Client: The target is the RCK N-terminal domain-containing protein from an Actinomycetes bacterium.

Target sequence: MSVLLVRPSKQIGSAVIGLLTSQGDTVRVIDADASLAARWKELGAYVAVGSEADADLVERAAQDVRTIVLFEDAQTSIGAVLEGAEMAGVERLVVCAPKPADHVLTRMRASQMDHVVLKVGSGLWGRARRVSGTAAAIDAADDLGGHPRLELDLEDATDRRSLGLQR

Starting binder: SEVKKIAEKILKKAEDKNGRGPFPWDELPELKKLAEKAGGEEKEKIEKFIDDVQKGEAKDPKELAEKIKKFIESV

The predicted pose of the binder on its target:
Amino acid sequence: MSVLLVRPSKQIGSAVIGLLTSQGDTVRVIDADASLAARWKELGAYVAVGSEADADLVERAAQDVRTIVLFEDAQTSIGAVLEGAEMAGVERLVVCAPKPADHVLTRMRASQMDHVVLKVGSGLWGRARRVSGTAAAIDAADDLGGHPRLELDLEDATDRRSLGLQR
Amino acid sequence: SEVKKIAEKILKKAEDKNGRGPFPWDELPELKKLAEKAGGEEKEKIEKFIDDVQKGEAKDPKELAEKIKKFIESV
């Protein structure tokens, strides 16, 4: 099963690509930034170089994708991403951001798309633990059964437990 | 050749739906495996093509399809 990452952040993106490739998965990425695209290729991902604001690109990239993961820098493109995802028949959208935008939350609540919104916290733990914990949360959100419609704060132990993460 | 057959699948996807066909997610890893087997100049040529496909998700499907056709002719 394939996961599509849209504009992964440098550190969380590297961690989630590393986690998924270690599981034997092929990781797919959309990223318009050429230097980041080169980084994702070096880590073993395949990249559709282009803009997530182009719903046609999102649709083409999301064929046979179960889960799209939308990162902070792509939040302004939520409309195009949802359009492309729905056209491709994507089952689930995961949003991963330090501060999910209000307009993204409004769109997710109005959409029929299954979704998990992950608010990335600063935490009491260091950056490395936050980065690895967020990568694990993305993986767990992709693995969730049923038809989730969740908005979770990764600094909240109850929310982490709802993903099956230890605290 | 095996490389030619896979590149033809990529061309078909690039021309599908008036140039809006699916991204060749499965074909690129297959080409990469063949490039590793070939080595040398052939490896570099195939790897450049893989890069061109990844970068060539431009809005001009005729340009991408022409690059793919030229690659097919060269193998």

Consultant: Every structure and outcome we discuss is a computational prediction, not a measurement.

Client: How does the binder mutation Phe23→Val fare?

Consultant: It scores below the starting design, which remains the incumbent. Phe23, in a binder loop, rests against target Ala48 and shares a backbone hydrogen bond with target Arg60. The valine candidate has no reliable placement, so lost packing is only a possible explanation.

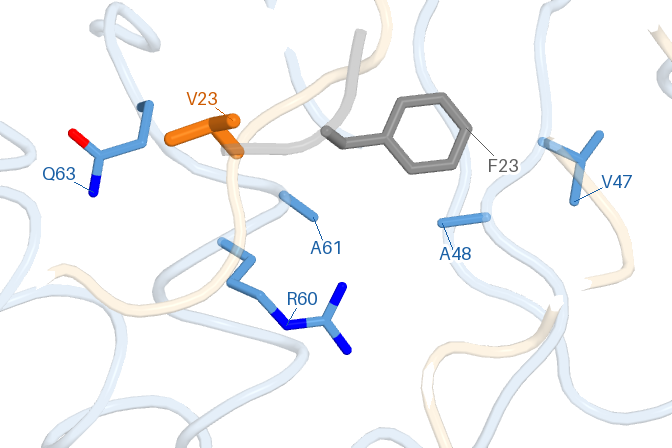
Phe23→Val overlaid on the earlier pose, with the old side chain gray, the new one orange, and target residues including Ala48, Arg60 and Ala61 blue. Dashes in these pictures mark polar contacts in a single prediction; some don't hold up in repeat predictions, and the text doesn't count them.

Client: What about Gly21→Glu, in the same loop?

Consultant: The modelled interaction gets weaker. Gly21 only grazes target Arg60, and glutamate leaves the binding mode uncertain. An opposite charge nearby is apparently not enough.

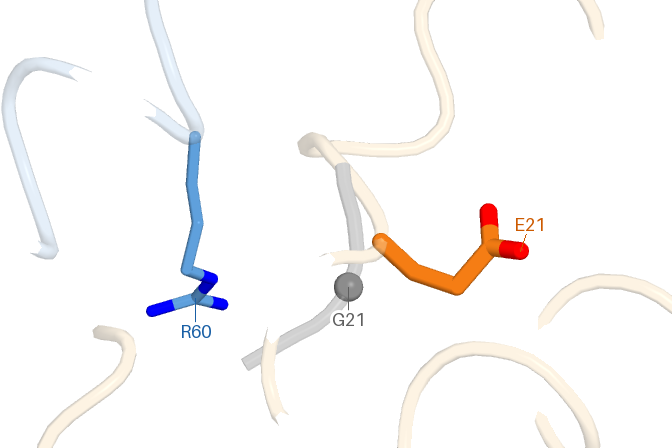
Gly21→Glu beside target Arg60.

Client: And Gln54→Lys, in helix 3?

Consultant: It is predicted to destabilize the complex. Gln54 lies against target Lys41 and Val47, hydrogen-bonds to the Val47 backbone, and pairs its own backbone with target Val49. Lysine gives no dependable pose, perhaps because it cannot reproduce the amide's fit against that strand.

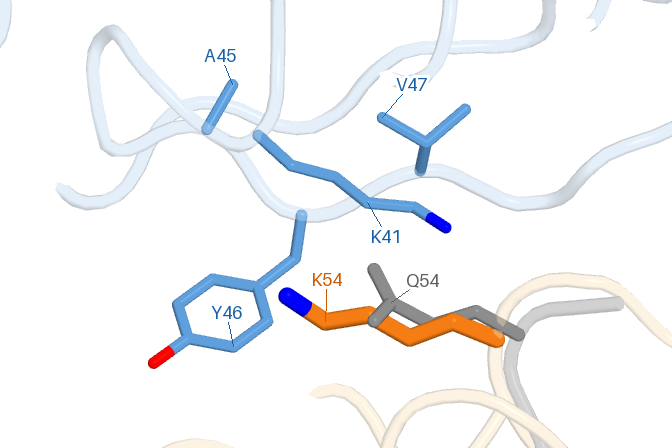
Gln54→Lys overlaid on the earlier pose, near target Lys41, Tyr46 and Val47.

Client: What does Asp51→His do?

Consultant: This candidate scores below the incumbent. Asp51, in helix 3, forms a salt bridge with target Lys41. Histidine removes the negative charge, a plausible cost, though its own contacts are uncertain.

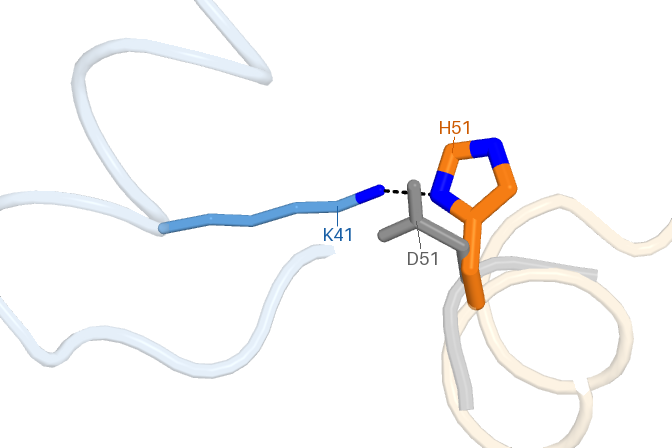
Asp51→His beside target Lys41.

Client: How about Gln54→Glu?

Consultant: The modelled interaction weakens, and no clear pose emerges. Glutamate has nearly glutamine's shape but lacks its hydrogen-bond donor, which the backbone of target Val47 may need.

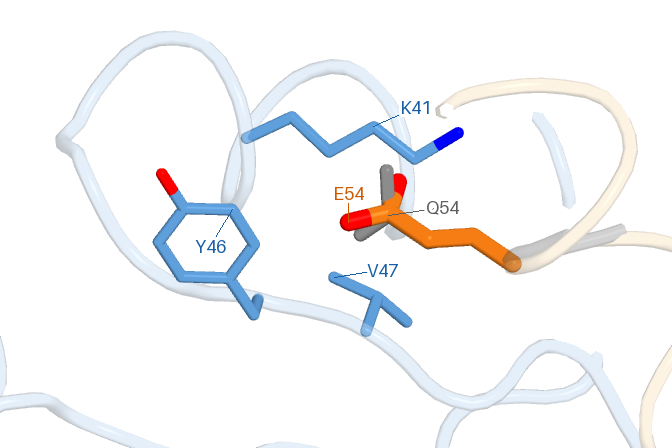
Gln54→Glu overlaid on the earlier pose, near target Lys41, Tyr46 and Val47.

Client: And Arg20→Phe, back in the loop?

Consultant: It scores below the incumbent. Arg20 makes a salt bridge with target Asp56, which an uncharged ring cannot replace. That may be the cause, but the candidate cannot be placed with confidence.

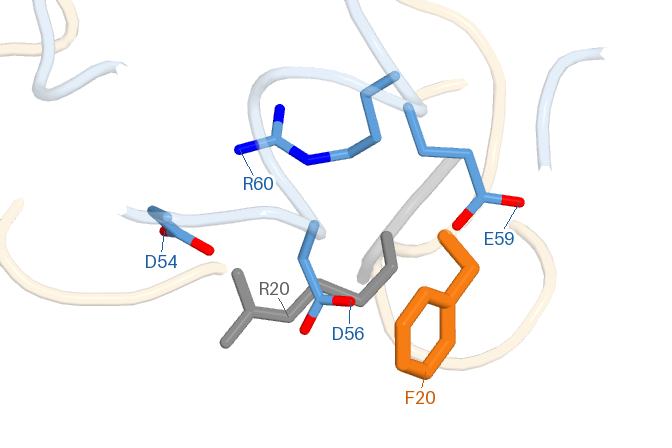
Arg20→Phe overlaid on the earlier pose, near target Asp56, Glu59 and Arg60.

Client: What happens with Lys55→Asn?

Consultant: It is predicted to stabilize the complex, and becomes the incumbent. Lys55, in helix 3, hardly reaches target Lys41 and Val49. Asparagine hydrogen-bonds to Lys41, and binder Trp25 gains contact with target Ala48. A neutral polar group probably suits that lysine better than another positive charge.

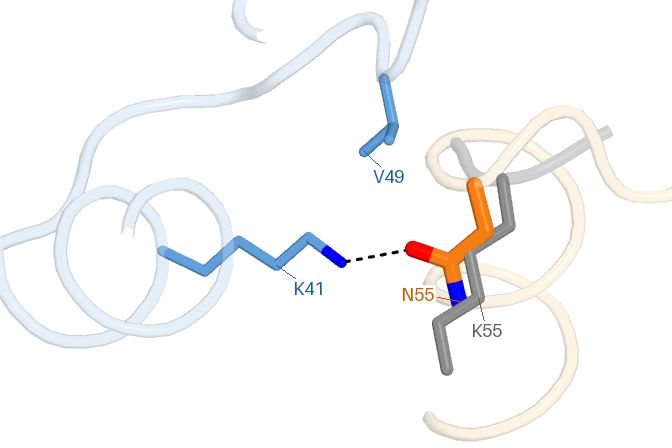
Lys55→Asn with target Lys41 and Val49.

Client: With Asn55 in place, what about Trp25→Lys?

Consultant: It scores far below the incumbent. This loop tryptophan contacts target Arg28, Tyr46, Val47, Ala48 and Ala61, and hydrogen-bonds to the Ala61 backbone. Lysine yields no trustworthy pose; a slender, charged chain presumably cannot cover that broad patch.

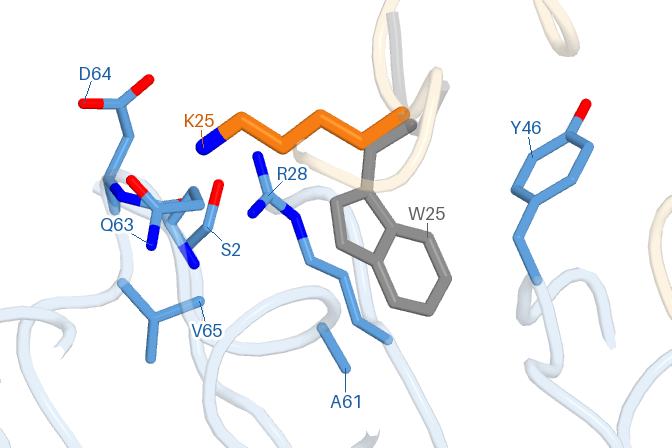
Trp25→Lys overlaid on the earlier pose, near target Arg28, Tyr46 and Ala61.

Client: And Trp25→Gln?

Consultant: The modelled interaction gets much weaker, and the placement is unresolved. Glutamine can still donate a hydrogen bond, which suggests that tryptophan's large, flat ring matters here.

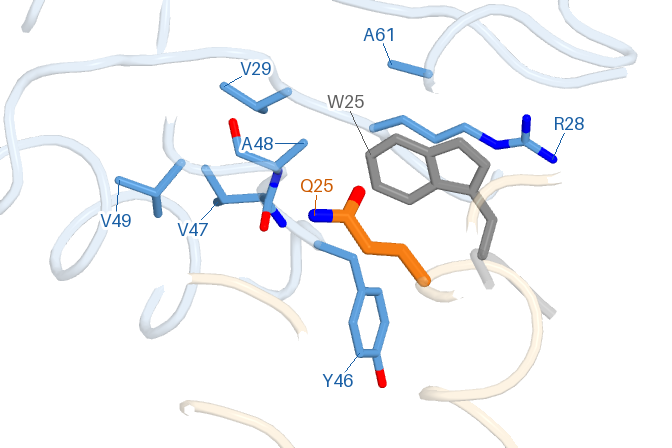
Trp25→Gln overlaid on the earlier pose, near target Arg28, Tyr46, Ala48 and Ala61.

Client: How does Gln54→Asp compare?

Consultant: It is predicted to destabilize the complex severely. In the incumbent, Gln54 touches target Lys41, Tyr46 and Val47 while hydrogen-bonding to the strand. Aspartate is shorter and has no side-chain donor, which may explain why no convincing pose appears.

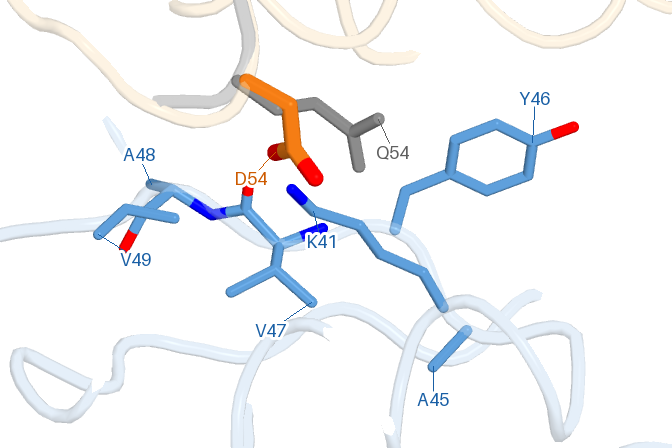
Gln54→Asp overlaid on the earlier pose, near target Lys41, Tyr46, Val47 and Val49.

Client: What does Phe23→Val do on the present incumbent?

Consultant: This time it scores above the incumbent and is kept, alongside Asn55. Valine retains the backbone bond to target Arg60 and trades contact with Ala48 for packing against Arg60 and Ala61. Binder Asp26 gains a salt bridge with target Arg28, and binder Glu57 a backbone hydrogen bond to Arg60. Only Asn55 distinguishes this candidate from the earlier valine one, so a mutation's predicted effect can reverse with its background.

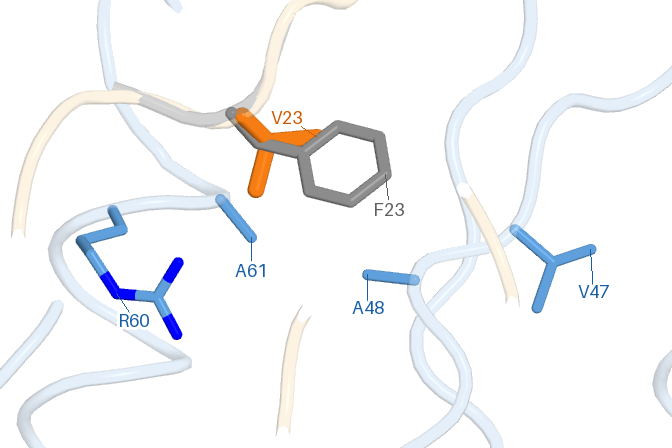
Phe23→Val with target Val47, Ala48, Arg60 and Ala61.

Client: And Asp51→Ser?

Consultant: The modelled interaction weakens sharply. The salt bridge with target Lys41 becomes a plain hydrogen bond, and binder Arg20 loses its packing against target Asp56. Together with the histidine result, this suggests that the negative charge matters.

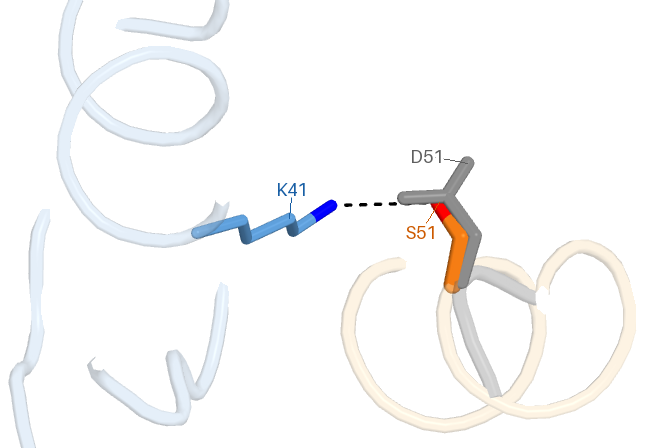
Asp51→Ser beside target Lys41.

Client: What about Pro22→Tyr?

Consultant: That scores far below the incumbent. Pro22 sits against target Gln63, while the tyrosine candidate has no reliable pose. Proline's rigid ring may help shape the binding loop, or tyrosine may be too bulky.

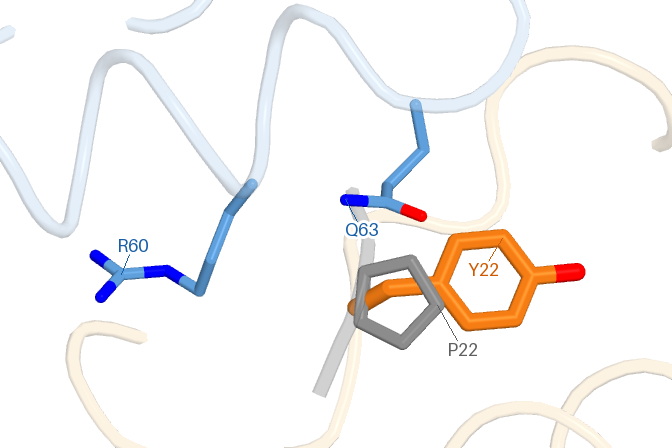
Pro22→Tyr with target Arg60 and Gln63.

Client: How does Glu57→Gln, in helix 3, fare?

Consultant: The modelled interaction gets much stronger, making this the incumbent. A hydrogen bond replaces the salt bridge with target Arg60, and the backbone bond to it remains. Binder Gln57 and Val23 both gain packing against target Ala48. A neutral amide is probably easier than a carboxylate to bury beside that nonpolar residue.

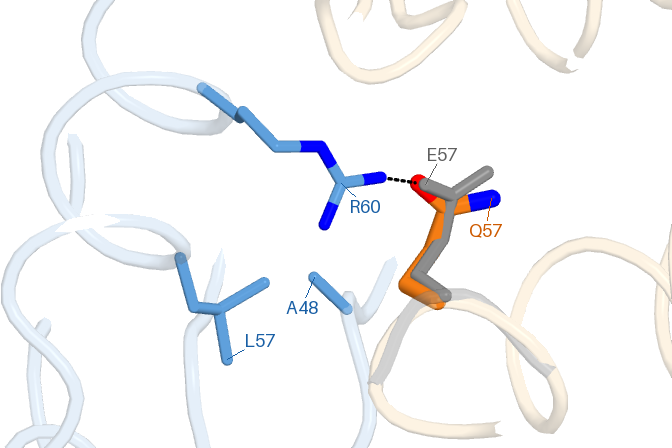
Glu57→Gln with target Ala48, Leu57 and Arg60.

Client: And Leu28→Val, in helix 2?

Consultant: It is predicted to destabilize the complex greatly. Both side chains touch target Tyr46, but the salt bridge from binder Asp26 to target Arg28 disappears. The shorter, branched valine may shift the helix, though the contacts do not fully explain so large a drop.

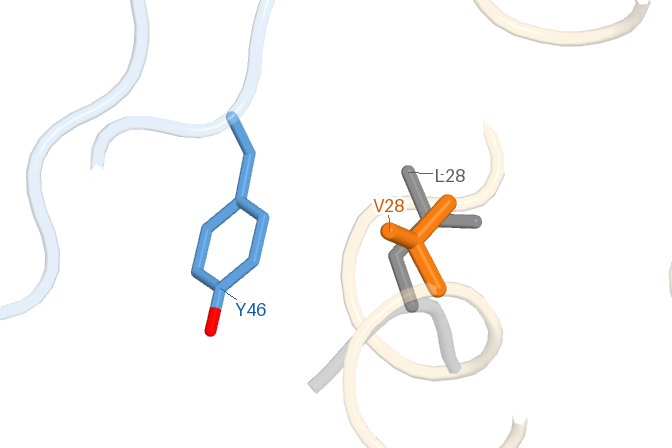
Leu28→Val beside target Tyr46.

Client: What happens with Val23→Ala?

Consultant: The candidate scores far below the incumbent. Valine nestles among target Ala48, Arg60 and Ala61, whereas alanine only brushes Arg60. Binder Trp25 gains a hydrogen bond to the Arg60 backbone, but binder Gly21, Pro22 and Asp26 lose contacts. A methyl group seems too small to seat the loop.

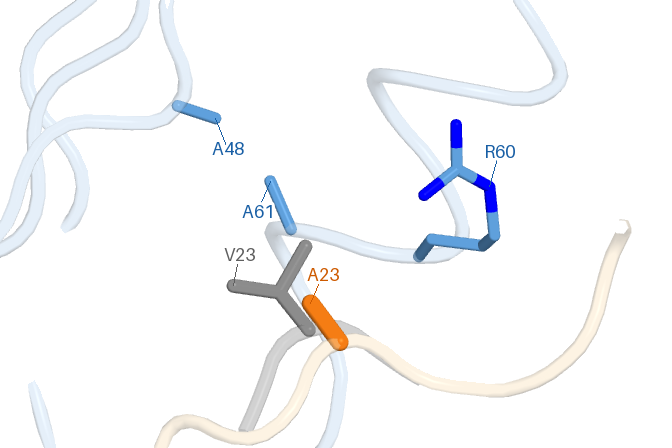
Val23→Ala with target Ala48, Arg60 and Ala61.

Client: How about Gln54→Thr?

Consultant: The modelled interaction becomes far weaker. Threonine keeps the hydrogen bond to target Val47 but loses glutamine's packing and the backbone pairing with Val49. Binder Gly21 and Val23 lose their backbone bonds to target Arg60, and binder Asp26 approaches the like-charged target Asp64. New contacts from binder Lys32 to target Tyr46 and binder Asn55 to target Val49 do not compensate. Glutamine's length appears to matter as well as its hydrogen bonding.

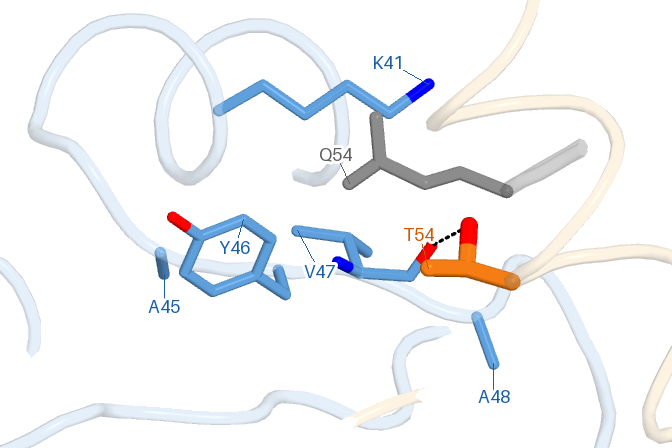
Gln54→Thr with target Lys41, Tyr46 and Val47.

Client: And Gly21→Ala?

Consultant: It scores about level with the incumbent, so glycine stays. Both residues hydrogen-bond to target Arg60 through their backbone. A methyl group seems tolerated, although glutamate was not in the starting design.

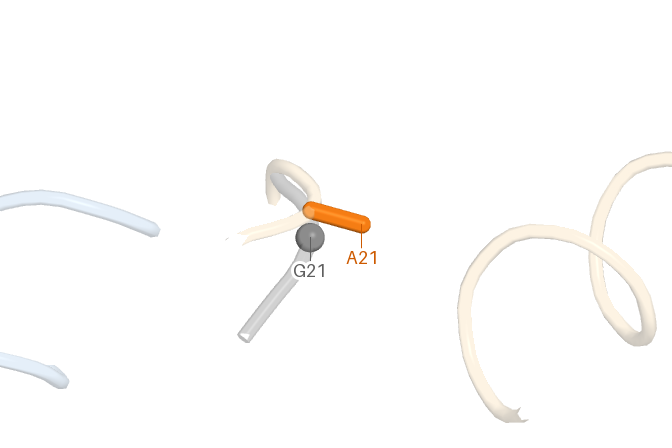
Gly21→Ala, with no target residue close enough to be drawn.

Client: Which design is best overall?

Consultant: The one carrying Phe23→Val/Lys55→Asn/Glu57→Gln. It scores far above the start, and its interface is predicted with confidence.

Final binder: SEVKKIAEKILKKAEDKNGRGPVPWDELPELKKLAEKAGGEEKEKIEKFIDDVQNGQAKDPKELAEKIKKFIESV

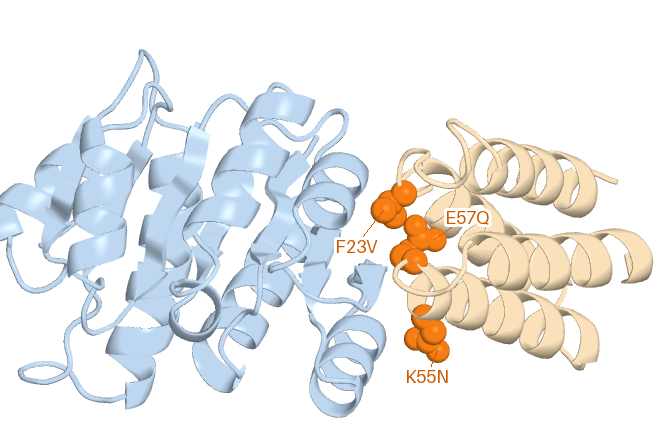
The whole final complex, with the target pale blue, the binder pale orange, and the side chains of Phe23→Val/Lys55→Asn/Glu57→Gln as orange spheres.

Client: So what does this target want from a binder?

Consultant: The predictions favor covering the target strand from Tyr46 to Val49 and the neighboring helix at Arg60 and Ala61. On the binder, that calls for a large aromatic, tryptophan, at 25, a long neutral amide, glutamine, at 54, and leucine at 28 against target Tyr46. Neutral amides are also preferred at 55, beside target Lys41, and at 57, between target Ala48 and Arg60. The binder loop does best with a small residue at 21, proline at 22 and, once Asn55 is present, valine at 23.

Around that core, the favored design pairs binder Arg20 with target Asp56, binder Asp51 with target Lys41, and binder Asp26 with target Arg28, though no candidate mutates Asp26. The predictions argue against removing the charges at 20 and 51, placing charged or shorter side chains at 54, replacing the ring at 25 with a polar chain, or trimming Val23 or Leu28.